Designing an antibody Fv against ferrous iron transport protein A

How can an antibody grip a surface that mixes exposed aromatic rings, bare backbone and charges of both signs? That is the problem posed by this site on ferrous iron transport protein A from Eubacteriales. All structures and outcomes here are model predictions, and experiments might disagree.

Target: MFPLTFGEAGDNLMIQQVGGSEEVKKHLGDLGFVPGASLRVISSHNGDMIIDLKGTKLAITREMASKVRTDKLNSKF

Starting design: VH: EVQLVESGAEVKKPGASVKVSCKASGYTYTHYDDTWVRQAPGQGLEWMGWINAEDDMFNYAQRLQGRVTMTTDTSTSTAYMELRSLRSDDTAVYYCAREPILYDEDEKHQSSPWGQGTLVTVSS VL: DIQMTQSPSSLSASVGDRVTITCRASQSVRRYLNWYQQKPGKAPKLLISAANILASGVPSRFSGSGSGTDFTLTISSLQPDDFATYYCQQIYDDPPTFGQGTKLEIK

Backbone model:
């Protein structure tokens, strides 16, 4: 388990935990950042990221990404 | 600069509990985990767990699951680690450390501070 | 868990020597590797973060390199203050495991 900010382009990740204040948790949850959701990292620059979250491309700052804990998904075995 | 000061050495009997405190003073990271690491006499470093200071998310070493609780009090900038059901092989120096989660250009050059260590001796 | 293996476990060297310590991860930790120095009776001190970023106040004779599974700490010209035990730690994937340490002794 590692912060989303450690992700690199091409990673397929599953969200494990979402942190931050209650406002931050609600905002991330409204965007689809929930435990069990999968995402693909499209690009990253100094922790600021573009991701594909369930078919939606999102820009996320490194501050917000740091509140999301993830695991690597193997695409299949 | 941030300084981490831990509570004093403790001597415990098997089956007791210990709670070590770790108080920060000076400037600290905006977003950080408080991390606990122990070192048995003459041994290497063993990670125990971390707790996030903002939201109290945590992760503990598997071998300590059920025996360890980590907490924070952000109003006093103090982290706590409690280890229960102590055994003789829990004799170690217990360190706290503060790890930045997020780096900006100004923060990534700062040293990650460690406490001075707390000796916990478990003997009958 | 990611195993971290340091090499050598100990070495003796003289002041002025170039010293190289290696750390190998059982799987990729990308650049998320720290190096620490520990002297007897003292807490570990961060030397290098993210494989190659020198921590504040650390002398420039210390350097780090590597990514993925193979990492190196180098001391370009050994000083008396550098005799200590050195640890690597991966901070990529929980649990953030340490290497077993490398003891650097005066020859």

Numbering is sequential along each chain, rather than by an antibody scheme. Initially, the light chain covers the target's Met1, Phe2, Phe6, Glu8 and Asp11. The heavy chain meets the target's Gln17 to Gly20, along with Arg62, Lys67 and Arg69. Each mutant is made from, and compared with, the incumbent, the best design so far.

1. What follows from changing heavy proline 100 to aspartate, heavy isoleucine 101 to valine and light tyrosine 92 to phenylalanine? Prediction: the mutant ranks better and becomes the incumbent. In CDR-L3, Phe92 lies against target Phe2 and Phe6 as tyrosine did, so the hydroxyl seems dispensable. In CDR-H3, Asp100 makes no lasting contact and Val101 only grazes target Ser66, but heavy Asp104 and Glu105 gain hydrogen bonds to target Asn46. The loop may sit more favorably, though no single change can be credited.

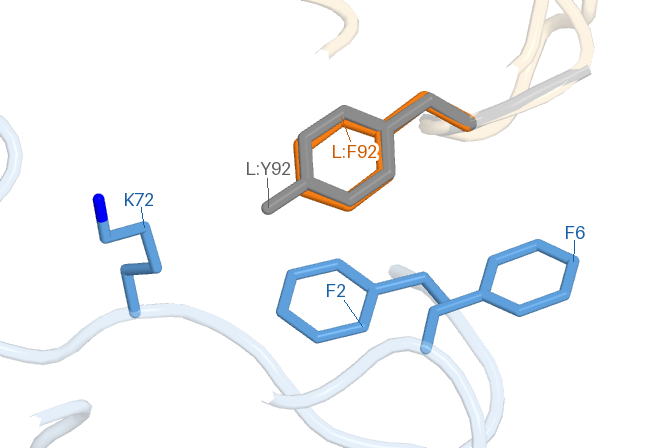
Light tyrosine 92 to phenylalanine beside target Phe2 and Phe6, with the old side chain gray, the new orange and target residues blue. The close-ups each come from a single predicted structure, whose polar contacts are dashed; the text counts only contacts that most of the models share.

2. What about heavy methionine 57 to leucine with heavy phenylalanine 58 to threonine? Prediction: this pair comes out far behind. In CDR-H2, Met57 rested on target Gln17, Val18 and Gly19, while Phe58 brushed Gln17. The mutant cannot be placed on the target with confidence, so there are no new contacts to explain the loss.

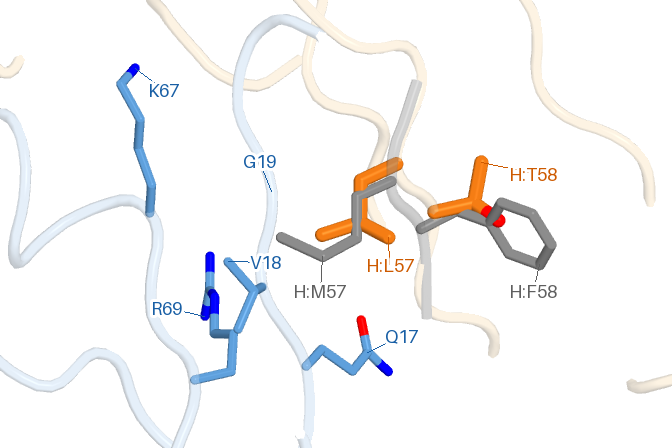
Heavy methionine 57 to leucine and phenylalanine 58 to threonine, laid onto the earlier pose near target Gln17 to Gly19.

3. How does the design respond to heavy tryptophan 50 to tyrosine, light glutamine 27 to aspartate and light phenylalanine 92 to leucine? Prediction: it ranks worse. Tyr50 still leans on target Arg69, Asp27 newly grazes target Ser75, and Leu92 adds target Phe77 to Phe2 and Phe6. The contacts leave the decline unexplained, although a smaller ring may cover arginine less well.

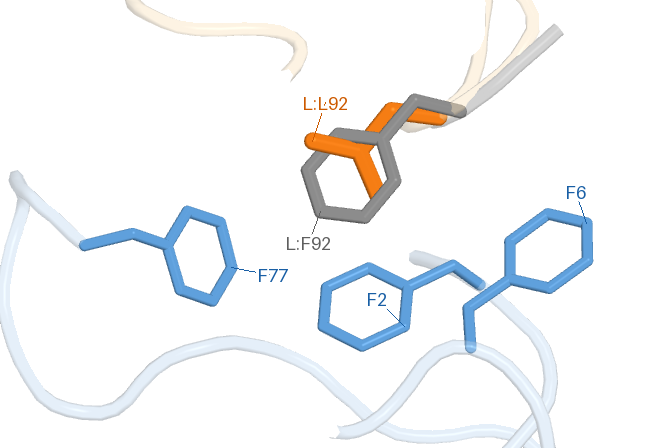
Light phenylalanine 92 to leucine among target Phe2, Phe6 and Phe77.

4. Suppose we change heavy aspartate 33 to serine, heavy aspartate 104 to glutamine and light tyrosine 32 to valine? Prediction: binding is expected to weaken greatly. Ser33 in CDR-H1 gives up the salt bridge to target Arg69. Gln104 loses both the bridge to target Arg62 and the hydrogen bond to Asn46, merely skimming Phe6, where Val32 still packs. Removing acids that face arginines is a plausible cause.

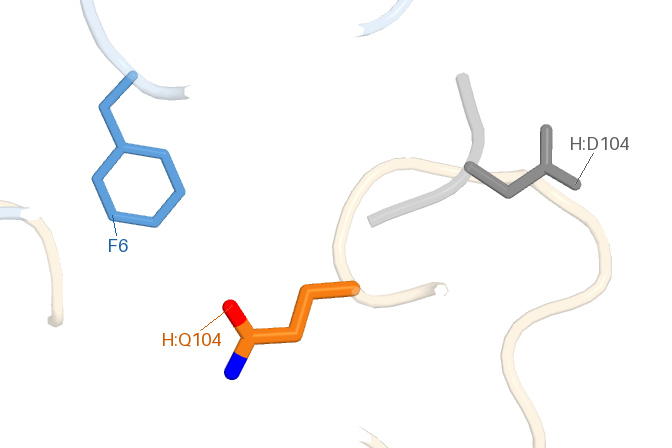
Heavy aspartate 104 to glutamine near target Phe6, with the old binder laid onto the new pose.

5. Where do light arginine 30 to tyrosine and light aspartate 93 to asparagine lead? Prediction: the mutant is much less likely to bind, by the model. Arg30 in CDR-L1 bridged target Glu8 and Asp11 and hydrogen-bonded to the Phe6 backbone. Tyr30 only rests against target Lys72. Asn93 keeps its bond to the target's Met1 backbone and removes a charge near Asp71. The pose shifts, and heavy Asp100 finds target Arg62, but that apparently cannot compensate.

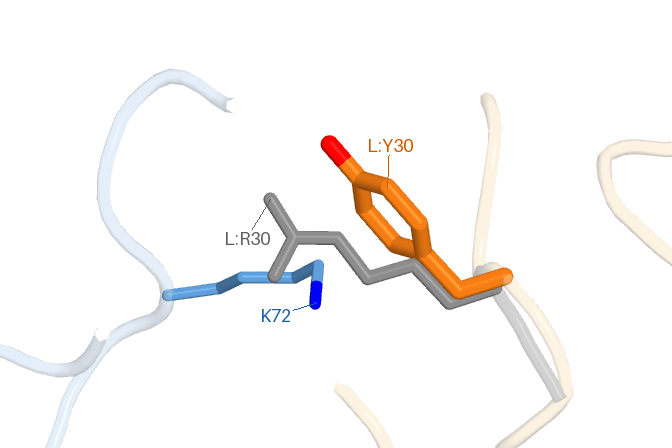
Light arginine 30 to tyrosine by target Lys72, with the old binder laid onto the new pose.

6. And if light arginine 30 to tyrosine comes with heavy aspartate 104 to asparagine? Prediction: it ranks far worse. Tyr30 again trades the target's acids for Lys72. Asn104, similar in shape to aspartate but neutral, loses the bridge to target Arg62 and hardly reaches Asn46. Both chains surrender charge pairing, so either could be responsible.

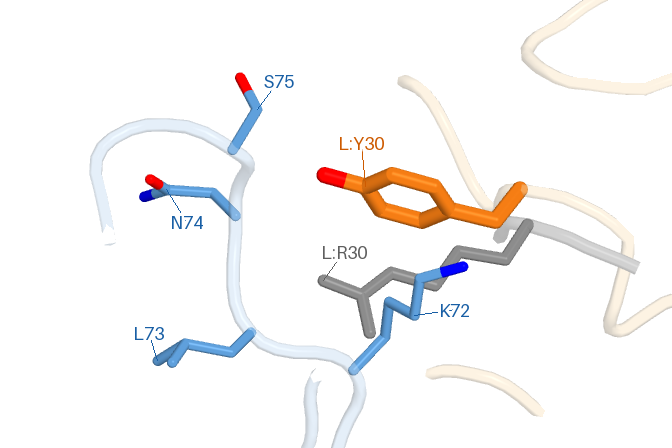
Light arginine 30 to tyrosine near target Lys72 to Ser75, with the old binder laid onto the new pose.

7. What do heavy aspartate 55 to leucine and light tyrosine 32 to glutamate do? Prediction: they come out behind. Asp55 lay on target Gly19 and Gly20 and bonded to the Gly20 backbone. Leu55 bonds there through its own backbone and touches Gly19 and Lys67, but heavy Glu54 loses its bridge to that lysine. Glu32 still meets target Phe6, though a carboxylate probably suits that nonpolar ring poorly.

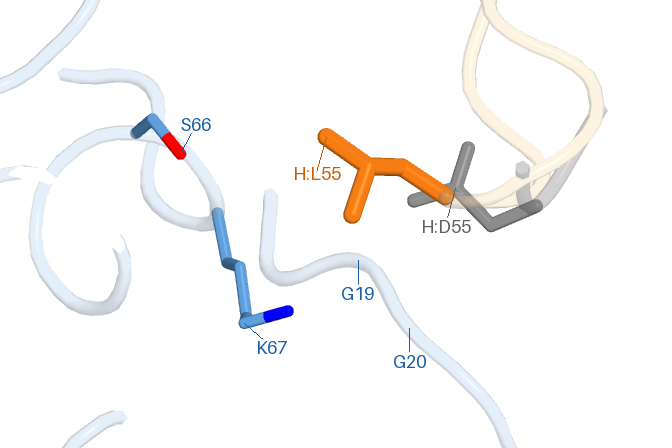
Heavy aspartate 55 to leucine beside target Gly19, Gly20 and Lys67.

8. What happens with heavy leucine 102 to isoleucine, light aspartate 93 to glycine and light aspartate 94 to glycine? Prediction: the mutant falls far behind. Leu102 nestled against target Arg62 and Glu63, whereas isoleucine, branched closer to the backbone, holds no contact. The hydrogen bonds from light positions 93 and 94 to the target's Met1 backbone also disappear, perhaps because adjacent glycines loosen the loop.

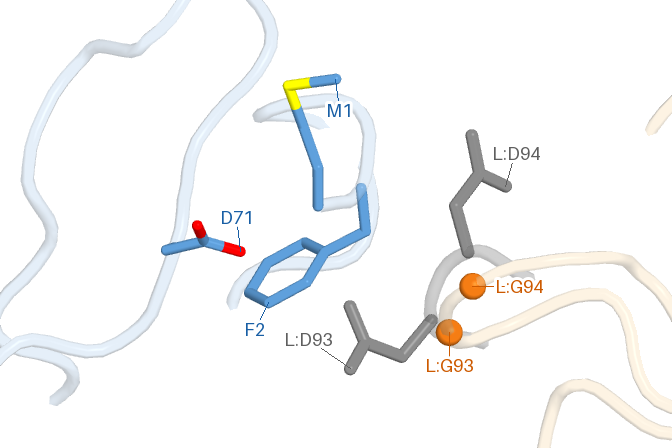
Light aspartates 93 and 94 to glycine near target Met1, Phe2 and Asp71.

9. How do heavy tyrosine 103 to alanine and light proline 96 to arginine fare? Prediction: they rank better and give a new incumbent. Tyr103 only brushed target Asn46 and Arg62, and Ala103 still brushes Arg62. Arg96, replacing a proline without steady contact, approaches the like charge of target Arg69, which explains no gain. Elsewhere, heavy Phe58 and Leu102 form backbone hydrogen bonds to target Gln17 and Arg62, respectively. These may outweigh looser contact at heavy Asp104 and Glu105.

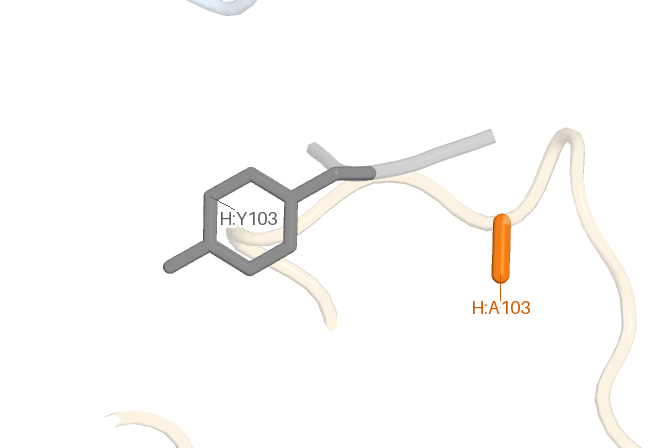
Heavy tyrosine 103 to alanine, with the old binder laid onto the new pose and no target residue close enough to draw.

10. What of heavy alanine 103 to asparagine, light arginine 30 to lysine and light isoleucine 91 to leucine? Prediction: the model expects much weaker binding. Lys30 retains target Glu8 and the Phe6 backbone but loses Asp11, suggesting that arginine's broad, forked tip matters beyond its charge. Asn103 makes only glancing contacts, and Leu91 skims target Phe6 as isoleucine did. Heavy Leu102 also loses its backbone bond to target Arg62.

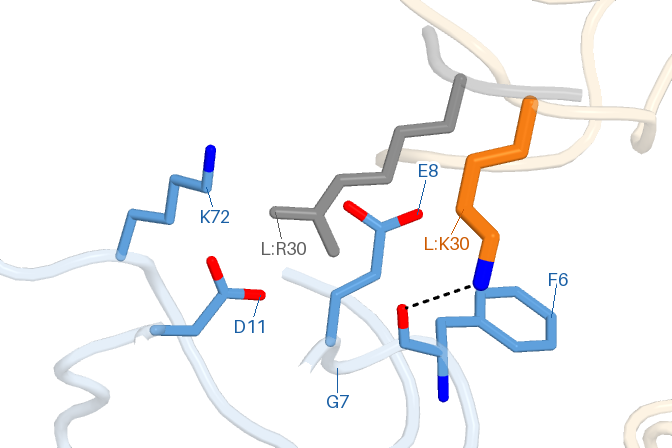
Light arginine 30 to lysine beside target Phe6, Glu8 and Asp11.

11. What if we change light tyrosine 32 to leucine and light arginine 96 to asparagine? Prediction: the mutant ranks worse. Leu32 still packs against target Phe6, and Asn96 removes the apparent repulsion with target Arg69 while making no lasting contact. The contacts offer little explanation, though Phe6 may prefer an aromatic partner at light position 32.

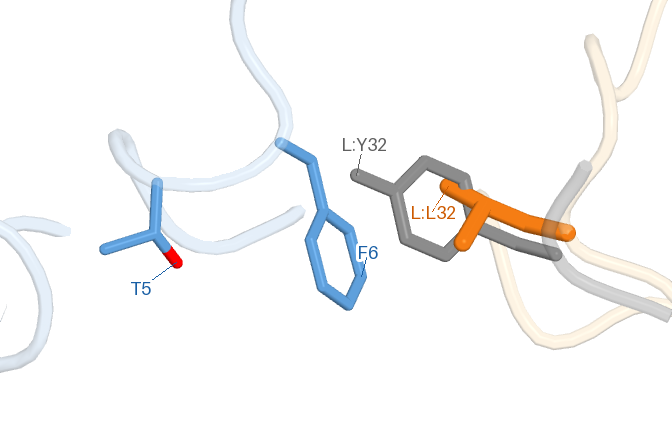
Light tyrosine 32 to leucine next to target Thr5 and Phe6.

12. How about heavy aspartate 104 to asparagine with light arginine 96 to tyrosine? Prediction: binding becomes far less likely, by the model. Position 104 only skirts target Asn46 and Arg62, before and after. Tyr96 grazes target Arg69 without arginine's charge, and heavy Phe58 loses its backbone bond to target Gln17. Weaker attraction to Arg62 may contribute, but these small differences hardly explain so large a drop.

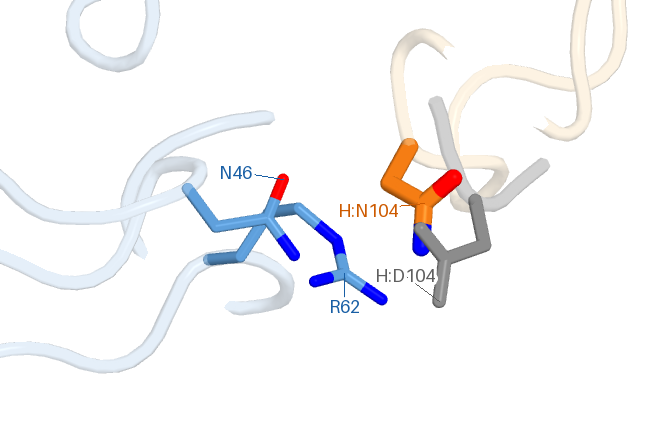
Heavy aspartate 104 to asparagine near target Asn46 and Arg62.

13. What comes of heavy methionine 57 to leucine with light isoleucine 91 to tyrosine? Prediction: the mutant comes out ahead and becomes the incumbent. Tyr91 packs against target Phe6, which isoleucine scarcely reached. Leu57 keeps target Gln17, Gly19 and Arg69 and adds Lys67, whose salt bridge passes from heavy Glu54 to Asp55. Fuller packing could explain the gain. Leucine's presence here also points to threonine 58 as the trouble in mutant 2, although the backgrounds differ.

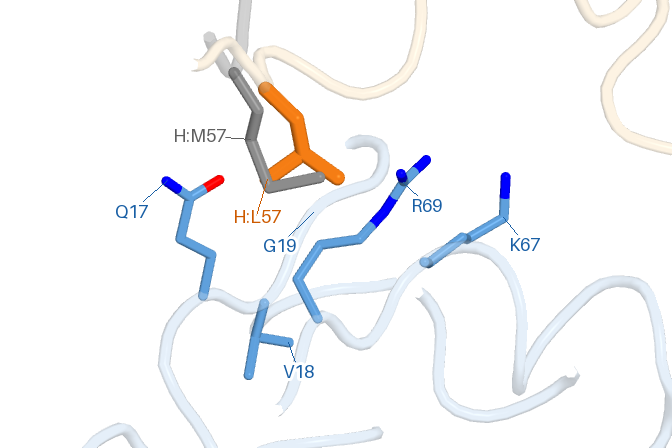
Heavy methionine 57 to leucine against target Gln17, Gly19, Lys67 and Arg69.

14. What do we get from heavy valine 101 to tyrosine and heavy glutamate 105 to glutamine? Prediction: the mutant ranks about level, and the incumbent stays. Tyr101 reaches target Ser66, where valine had no steady contact, and Gln105 moves from brushing target Asn46 to resting on Arg62. The bridge to target Lys67 returns from heavy Asp55 to Glu54. Added contact need not bring a predicted benefit.

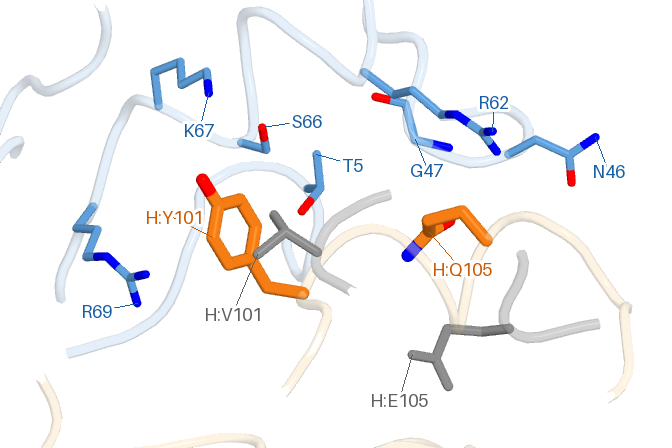
Heavy valine 101 to tyrosine and glutamate 105 to glutamine near target Asn46, Arg62 and Ser66.

15. What results from heavy aspartate 33 to asparagine, heavy aspartate 55 to serine and heavy leucine 102 to tyrosine? Prediction: the design ranks far worse, in a different pose. Asn33 moves from the fringe of target Arg69 to Met1. Ser55 abandons target Gly19, Gly20 and Lys67 for Pro35, while Tyr102 leaves target Arg62 and Glu63 and just grazes Gly20. Disturbing all three heavy loops probably removes the original anchoring.

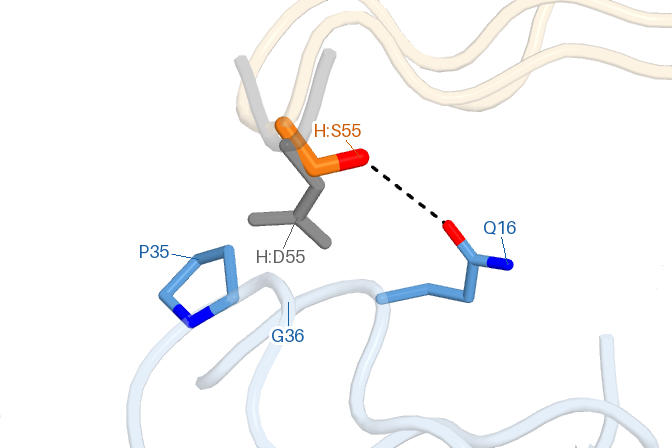
Heavy aspartate 55 to serine near target Gln16, Pro35 and Gly36, with the old binder laid onto the new pose.

The best design is mutant 13, which combines the changes from mutants 1, 9 and 13. It ranks far better than the start and has a confidently predicted interface.

Final design: VH: EVQLVESGAEVKKPGASVKVSCKASGYTYTHYDDTWVRQAPGQGLEWMGWINAEDDLFNYAQRLQGRVTMTTDTSTSTAYMELRSLRSDDTAVYYCAREDVLADEDEKHQSSPWGQGTLVTVSS VL: DIQMTQSPSSLSASVGDRVTITCRASQSVRRYLNWYQQKPGKAPKLLISAANILASGVPSRFSGSGSGTDFTLTISSLQPDDFATYYCQQYFDDPRTFGQGTKLEIK

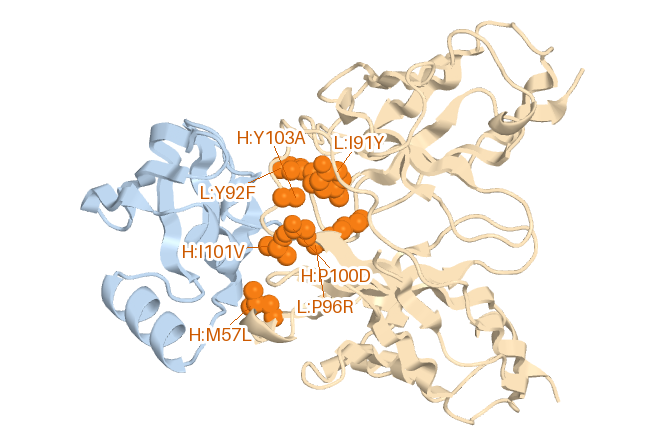
The final complex, with the target pale blue, the binder pale orange and side chains that differ from the start as orange spheres.

What does this target want? Changes always came in groups, so individual preferences remain inferences. On the light chain, the predictions favor aromatic rings at 32, 91 and 92 around target Phe6 and Phe2, and arginine at 30 for target Glu8 and Asp11. They also favor keeping Asp93 and Asp94 at the target's Met1 backbone and, despite the nearby like charge, Arg96.

On the heavy chain, they favor Trp50 against target Arg69, Leu57 and Phe58 along the Gln17 strand, and Leu102 against Arg62 and Glu63. Acids suit the target's basic side: heavy Asp55 pairs with Lys67 and Asp56 with Lys25, while Asp33 and Asp104 lie near Arg69 and Arg62. The predictions argue against neutralizing heavy Asp33, Asp55 or Asp104, replacing light Arg30 even with lysine, stripping the aromatic rings at the interface, or putting glycines at light 93 and 94.